Reading a Nanobody Interface on Immunity Protein 42

The target is Immunity protein 42 of a polymorphic toxin system, from Flavobacterium; the sequence may be one domain of it.

Target sequence: MIIGNKETFAVELTIDENNPKMGYAKLWLQNIFLGTNEDLIYLNGYLIYLIDELLNSKKINLEVEKLTKIEIFNLLKSSLKKRSDYAIIGSTFTDDFEIYSYSKNDDLFVLWKLNGHNDIIFSDLEKYGNEIQFACISQKEVEQIKEKTLEIIKLSI

Starting nanobody, the first current lead: QVQLVETGGGLVQAGGSLRLSCATSGFISGIIYRGWYRQAPGKERELVASIFSTGRITYADSVKGRFTISRDNAKNTISLEMNSLKPDDTAVYYCNIMRQSSDDENNWGQGTQVTVSS

Co-folded model of the target and the binder:
């Protein structure tokens, strides 16, 4: 099932028939999907955790609108720490992706790319390109879609 | 590849108004934001106004209250209405678009000259 609007923000969800706490999911950000729905996950932990990571994206104070997409990605990736403050950890269904996000003016900006195409075992990722993807999504819409997703997960138990 | 064409520049007296338009060739999808930028002689290019796919709009402090960005999705255009123009607004004005995927391309066009006389 699709919760939300793929053109802006949506969750694609399939609840497991044998264990309704588990299922398959991926996110849709401006018509491009993030993650694979071929990995069985704990929905309330793994899917909701990823959505919460996006909602907690660090604010950016730099004027990045003059930068190229690649320059923004490299800026977010750079850190003196072991892990960038802009990095999105995600879960097993997003492990094939390198993901960064920032917030600005109540919008969430997500940049991601598929890591290492030679080791991809999920069929929905076989034709996924290696270029950097970029999306702008409304924080309010993400919050609304999170609440609808939680409601659906609860009703299935 | 997308081509951008800026129009509406010209010579105007201080306090005057101009309307810039940005047309894009062909069909465009996956827009993250569109913006107006300007570059005065000997200065760096600066952001003037942006409109995001979420509908959110931002302005540079120097133009806030005087300039208005708008979009017409049916015509696939963006416009910049410039009022109360000052000599300091003299620059070449450019539009640009950030898209979700495709090659990284700062394909700045020739722009449109705006000259504000005292």
């Amino acid at each position: 099932m699709i919760i939300g609007n793929k053109e802006t923000f949506a969750v694609e969800l399939t609840i497991d028939e044998n264990n309704p706490k588990m299922g398959y999911a991926k996110l849709w950000l401006q018509n491009i999907f993030l993650g694979t729905n071929e990995d069985l996950i704990y929905l309330n932990g793994y899917l909701i955790y990823l959505i919460d990571e996006l909602l907690n994206s660090k604010k950016i104070n730099l004027e990045v609108e003059k930068l190229t997409k690649i320059e923004i990605f490299n800026l977010l990736k750079s850190s003196l720490k072991k892990r960038s403050d802009y990095a999105i950890i995600g879960s097993t269904f997003t492990d094939d992706f390198e993901i960064y996000s920032y917030s600005k003016n109540d919008d969430l900006f997500v940049l991601w790319k598929l890591n290492g195409h030679n080791d991809i075992i999920f069929s929905d990722l076989e034709k996924y390109g290696n270029e950097i993807q970029f999306a702008c999504i409304s924080q309010k819409e993400v919050e609304q879609i999170k609440e609808k997703t939680l409601e659906i997960i609860k009703l299935s138990i | 590849q997308v081509q951008l064409v800026e129009t509406g520049g010209g010579l105007v007296q201080a306090g005057g108004s101009l309307r810039l338009s940005c047309a894009t060739s062909g069909f465009i999808s996956g827009i993250i934001y569109r913006g107006w930028y300007r570059q005065a002689p000997g200065k760096e290019r600066e952001l003037v106004a942006s409109i995001f796919s979420t509908g959110r709009i931002t302005y540079a402090d120097s133009v806030k209250g005087r300039f208005t960005i708008s979009r017409d999705n049916a015509k696939n255009t963006i416009s910049l209405e410039m009022n109360s123009l000052k000599p300091d607004d003299t620059a070449v004005y450019y539009c640009n678009i950030m898209r979700q995927s495709s090659d990284d391309e700062n394909n700045w066009g020739q722009g449109t000259q705006v000259t504000v006389s005292s």

Every structure and every outcome described here is a model's prediction; none has been measured in a laboratory.

1. Counting straight along the nanobody chain, S53 lies in the second binding loop, CDR2. What happens when a longer, greasier side chain goes in, S53->M? Computed binding goes down, and the current lead stays as it is. S53 only grazes Q30 and C136 of the target, whereas M53 touches both more fully, and the binder's Y37 adds a side-chain hydrogen bond to the backbone of target K66. The contacts therefore look richer, not poorer, and don't explain the loss.

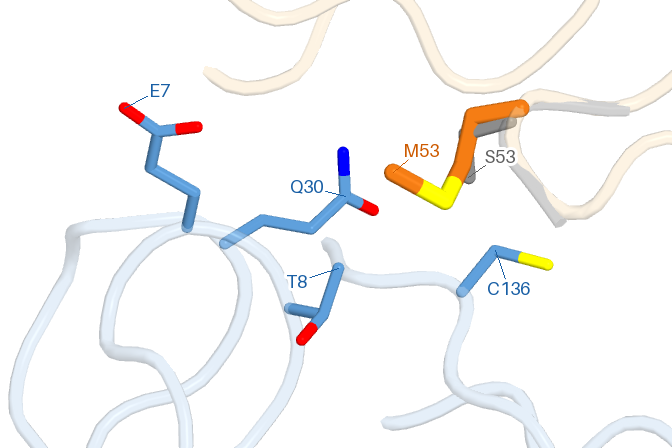
The S53M change beside target residues E7, T8, Q30 and C136, with the old side chain gray, the new one orange and the target's residues blue. Dashes in these pictures mark polar contacts in a single prediction; the text follows the consensus of the predictions, so the two can differ.

2. Q100 sits in CDR3, the third binding loop. Can a nonpolar side chain of similar size take its place, Q100->L? The variant is a much poorer predicted binder and is dropped. In the current lead, Q100's side chain hydrogen-bonds to the backbone of target L29, Q30 and F134 and lies against Q30, I32 and F134, while its own backbone bonds to K69 and F134. With L100 the model finds no placement it trusts, so there are no new contacts to compare. A likely reason is that leucine's side chain cannot form hydrogen bonds.

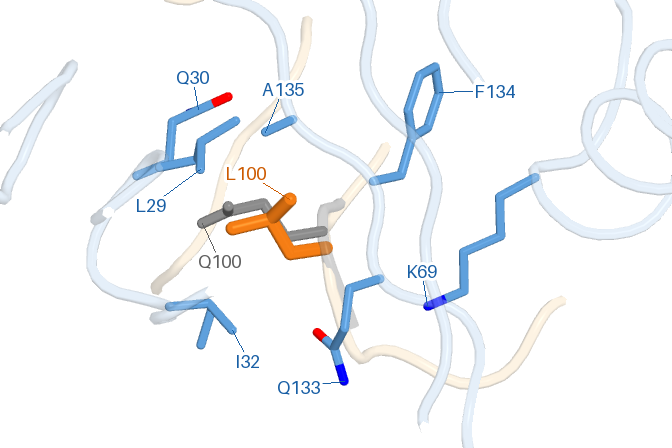
The Q100L change near target residues L29, Q30, I32, K69, Q133, F134 and A135.

3. Y33, in CDR1, rests against target E65. Does the site still work with a small aliphatic side chain, Y33->V? The variant underperforms in silico, and Y33 stays. V33 keeps no lasting contact with the target, and the binder's M98 also loses its contacts with T68 and K69. Valine is probably too small to cover the surface that tyrosine covers.

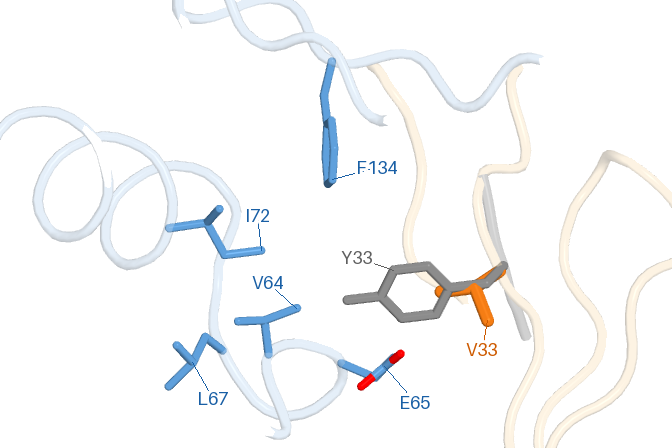
The Y33V change near target residues V64, E65, L67, I72 and F134.

4. What if two changes arrive together, I57->K in CDR2 and M98->F in CDR3? Computed binding falls sharply, and neither is kept. I57 has no steady contact with the target to begin with, while M98 touches T68, K69 and F134. The variant's predicted pose is too uncertain to read, so the contacts cannot say which change does the harm. Either one, or the pair, could be responsible.

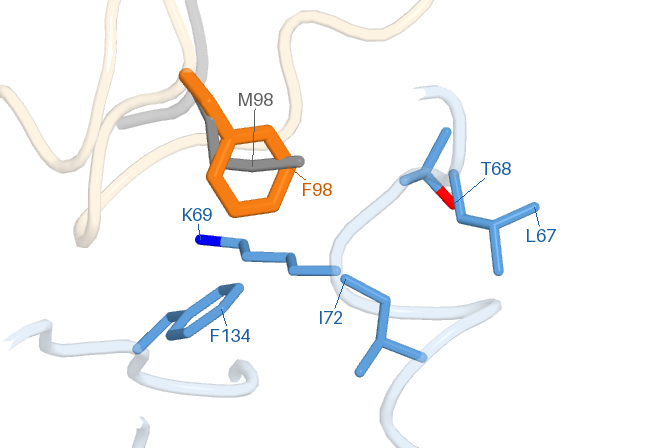
The M98F change near target residues L67, T68, K69, I72 and F134.

5. Back at position 100, would a long, positively charged side chain serve, Q100->R? This is a large predicted loss, and Q100 remains. Glutamine's hydrogen bonds to the target backbone and its contacts with Q30, I32 and F134 have no reliable counterpart, because the model does not settle on a pose. Arginine can form hydrogen bonds, so that ability alone is not enough here; its extra length, or its positive charge near target K69, may be the problem.

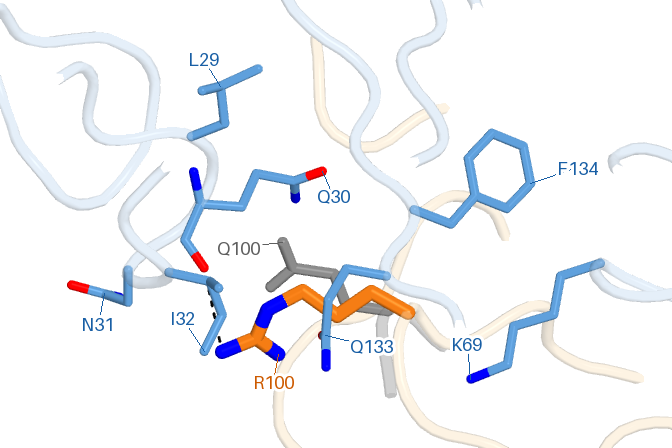
The Q100R change near target residues L29, Q30, N31, I32, K69, Q133 and F134.

6. Could position 33 take a small polar side chain instead, Y33->S? The variant is expected to be a far weaker binder, and it is set aside. Y33's contact with target E65 is the one at stake, and with S33 the model gives no dependable picture of the complex. Serine lacks both the size and the aromatic ring of tyrosine, which may be why it fares so badly.

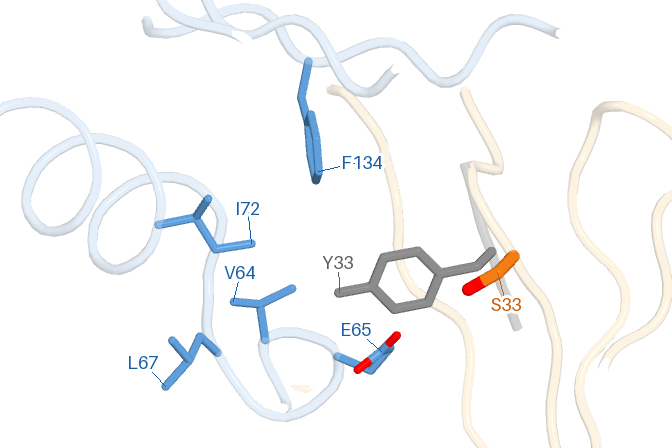
The Y33S change near target residues V64, E65, L67, I72 and F134.

7. Two CDR2 positions change at once: S50->R and T54->W. Does the added bulk help? In silico the variant falls far behind the current lead, which is unchanged. S50 makes only slight contact with target E65. T54 does more: its side chain hydrogen-bonds to D107 and lies against D107, C136, I137 and S138. No trustworthy pose emerges for the variant. Tryptophan may be too large for the place threonine fills, but the two changes cannot be separated.

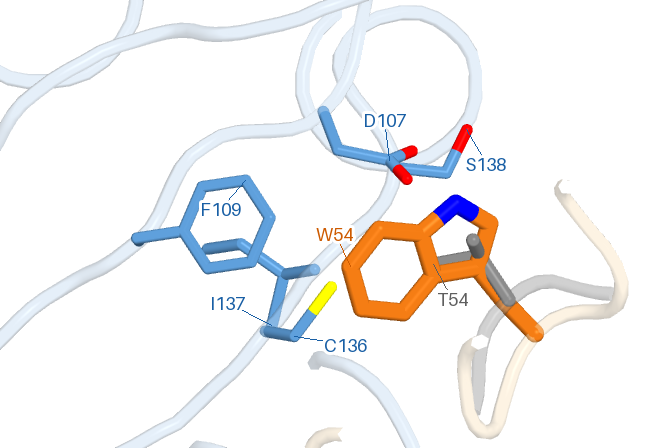
The T54W change, with the variant laid onto the earlier design's pose, near target residues D107, F109, C136, I137 and S138.

8. Now two neighbors in CDR3 change together, R99->W and Q100->N. Is the pair an improvement? Yes, it is a better predicted binder, and W99 and N100 both join the current lead. W99 touches target K69 as lightly as R99 did. N100 keeps a side-chain hydrogen bond to the backbone of F134 and contact with I32 and F134, but gives up the other bonds of Q100. Elsewhere, the binder's S53 gains a side-chain hydrogen bond to the backbone of C136. Asparagine is shorter than glutamine but still polar, which may suit the site, though the share of each change is unknown.

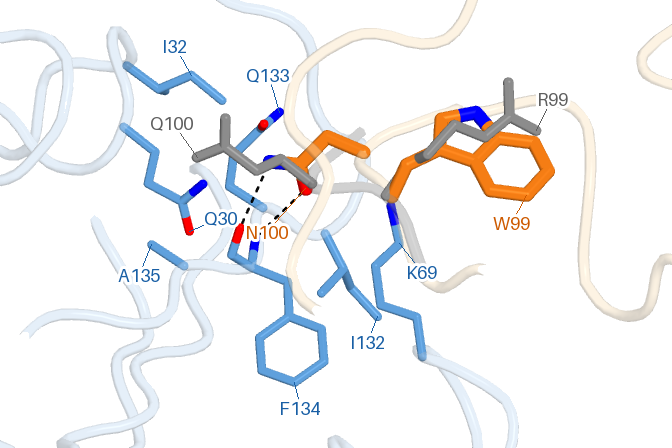
The Q100N and R99W changes near target residues Q30, I32, K69, I132, Q133, F134 and A135.

9. N106 lies near the end of CDR3. Does it matter if it becomes nonpolar, N106->V? Hardly: computed binding stays about level, and the change is not carried forward. Both side chains only brush target T68. The backbone of the binder's R45 gains a hydrogen bond to K66, while N100 loses its contact with F134. Such a lightly engaged position probably has little influence.

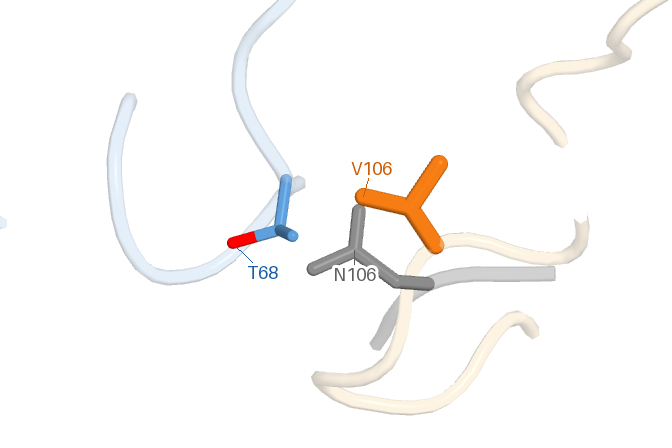
The N106V change near target residue T68.

10. With N100 in the current lead, is arginine any more welcome at this position, N100->R? It is not; the model predicts a large loss, and N100 stays. N100 touches target I32 and F134 and hydrogen-bonds through its side chain to the backbone of F134. For R100, no pose is reliable enough to interpret. As before, a long, charged side chain near K69 appears to be a poor fit.

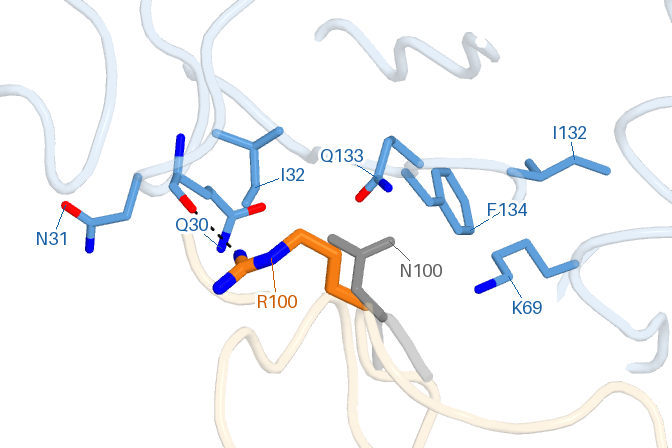
The N100R change near target residues Q30, N31, I32, K69, I132, Q133 and F134.

11. In CDR1, what does trimming a nonpolar side chain slightly do, I32->V? The variant outperforms the current lead in silico, so V32 is adopted. I32 touches target F109 and F134; V32 keeps F134, leaves F109 and reaches A135 and C136. N100 also shifts: its side chain now bonds to the backbone of Q30 rather than F134, and its backbone pairs with that of F134. The smaller side chain may simply fit better against this nonpolar patch.

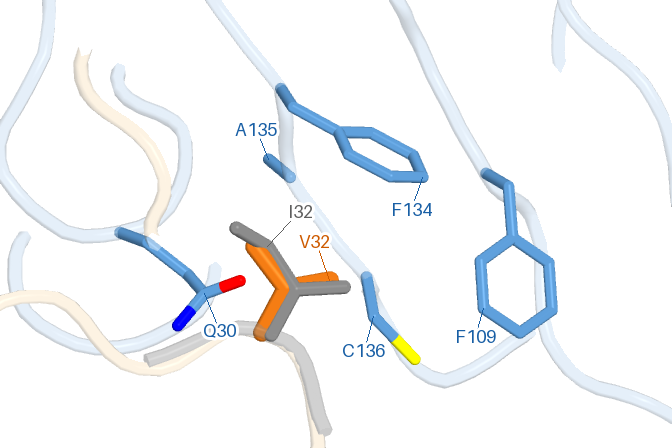
The I32V change near target residues Q30, F109, F134, A135 and C136.

12. S101, in CDR3, hydrogen-bonds to target K69 through its backbone. Is its side chain needed, or will S101->G do? The two are predicted to bind about equally well, and S101 is retained. G101 holds no steady contact with the target. Meanwhile N100 regains a side-chain hydrogen bond to the backbone of F134 but loses the backbone-to-backbone one. That exchange may help explain the even result.

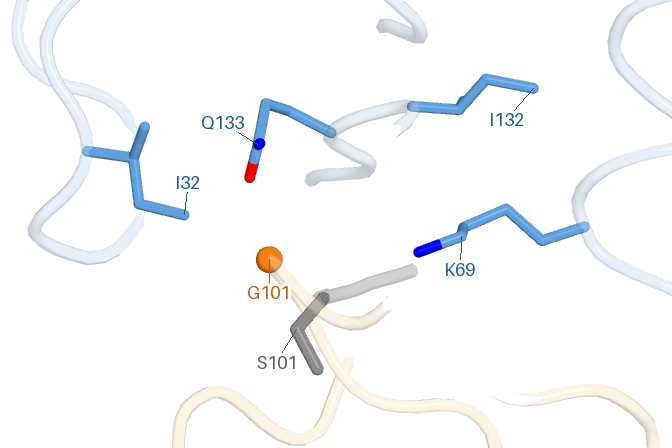
The S101G change near target residues I32, K69, I132 and Q133.

13. S53 now hydrogen-bonds through its side chain to the backbone of target C136. Is it worth trading that bond for a compact nonpolar side chain, S53->V? A predicted gain follows, and V53 enters the current lead. V53 rests against C136 instead of bonding to it. V32 regains F109 and F52 gains K104, although F52 and T54 both lose C136. Methionine, also nonpolar, did worse here in the starting design, so greasiness alone is not the answer; valine's smaller size may matter, as may the changed surroundings.

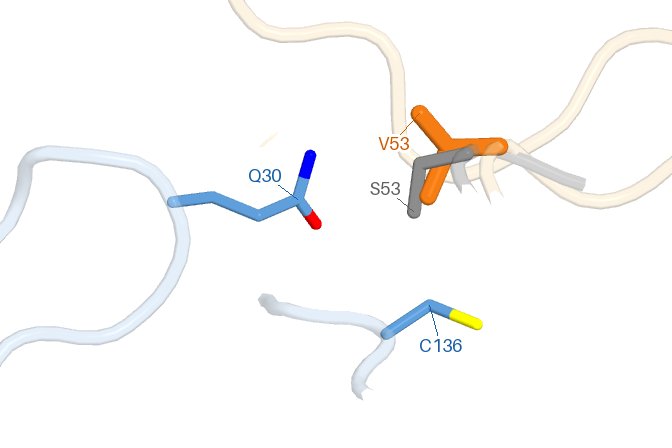
The S53V change near target residues Q30 and C136.

14. Y33 now touches target E65, F109 and F134. Can a larger aliphatic side chain than valine replace it, Y33->I? Computed binding drops, and Y33 is kept. I33 holds on to E65 and F109 but loses F134. Around it, M98 exchanges K69 for E65, W99 loses its backbone hydrogen bond to K69, and N100 gains contact with F134 but loses its side-chain bond to the backbone of Q30. The missing aromatic ring is a plausible cause, given the two phenylalanines nearby.

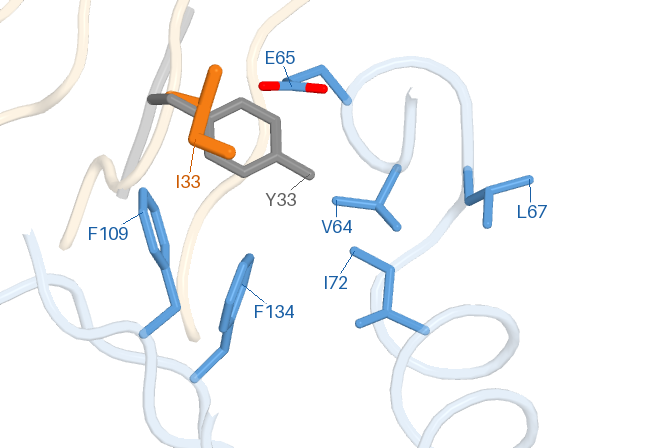
The Y33I change near target residues V64, E65, L67, I72, F109 and F134.

15. Does the same change fare differently when glycine accompanies it, Y33->I with S101->G? The pair is again a poorer predicted binder than the current lead, and neither change is adopted. I33 once more loses F134, and G101 gives up the side-chain hydrogen bond that S101 makes to target Q133, keeping only slight contact with K69. F52 also loses E65. Since Y33->I alone already lowers computed binding from this same lead, it can account for the direction of the result; what glycine adds is unclear.

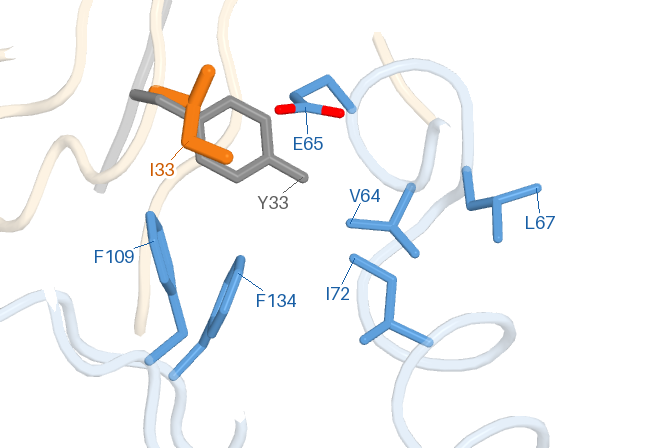
The Y33I change, from the variant that also carries S101G, near target residues V64, E65, L67, I72, F109 and F134.

The best design overall is therefore the lead established by S53->V. It carries R99->W, Q100->N, I32->V and S53->V, and is predicted to bind far better than the starting nanobody.

Final design: QVQLVETGGGLVQAGGSLRLSCATSGFISGIVYRGWYRQAPGKERELVASIFVTGRITYADSVKGRFTISRDNAKNTISLEMNSLKPDDTAVYYCNIMWNSSDDENNWGQGTQVTVSS

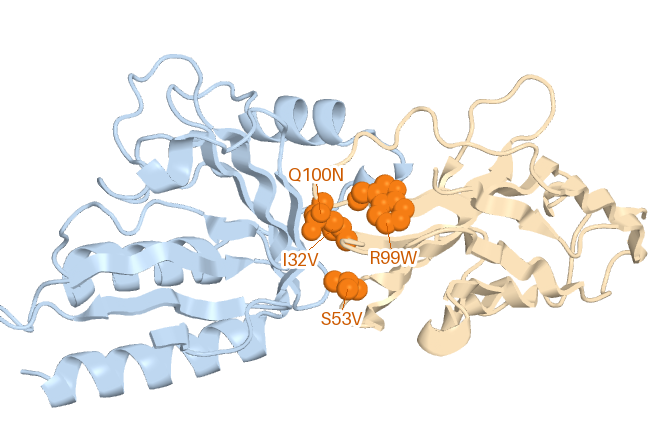
The whole final complex, with the target pale blue, the binder pale orange and the side chains that differ from the start shown as orange spheres.

What does this target want from a binder? The predictions favor tyrosine at position 33, against target E65, F109 and F134; valine, isoleucine and serine all do worse there, serine by the most. Position 100 favors a short polar side chain: asparagine belongs to the best design, though it arrived with W99, while leucine and arginine are both strongly disfavored. Compact nonpolar side chains suit positions 32 and 53, where valine lies near F134, A135 and C136, and methionine at 53 is less favorable, at least in the starting design.

Other contacts look important but are less tested. R56 forms a salt bridge with target D107, so a positive charge makes sense there, and T54 hydrogen-bonds to the same residue. Large side chains at 54 and 98 are best treated with caution, since each was tried only alongside another change. Positions 101 and 106 seem tolerant, with glycine and valine respectively making little difference on their own. Above all, the predictions warn against long, charged side chains at position 100 and against losing the aromatic ring at 33.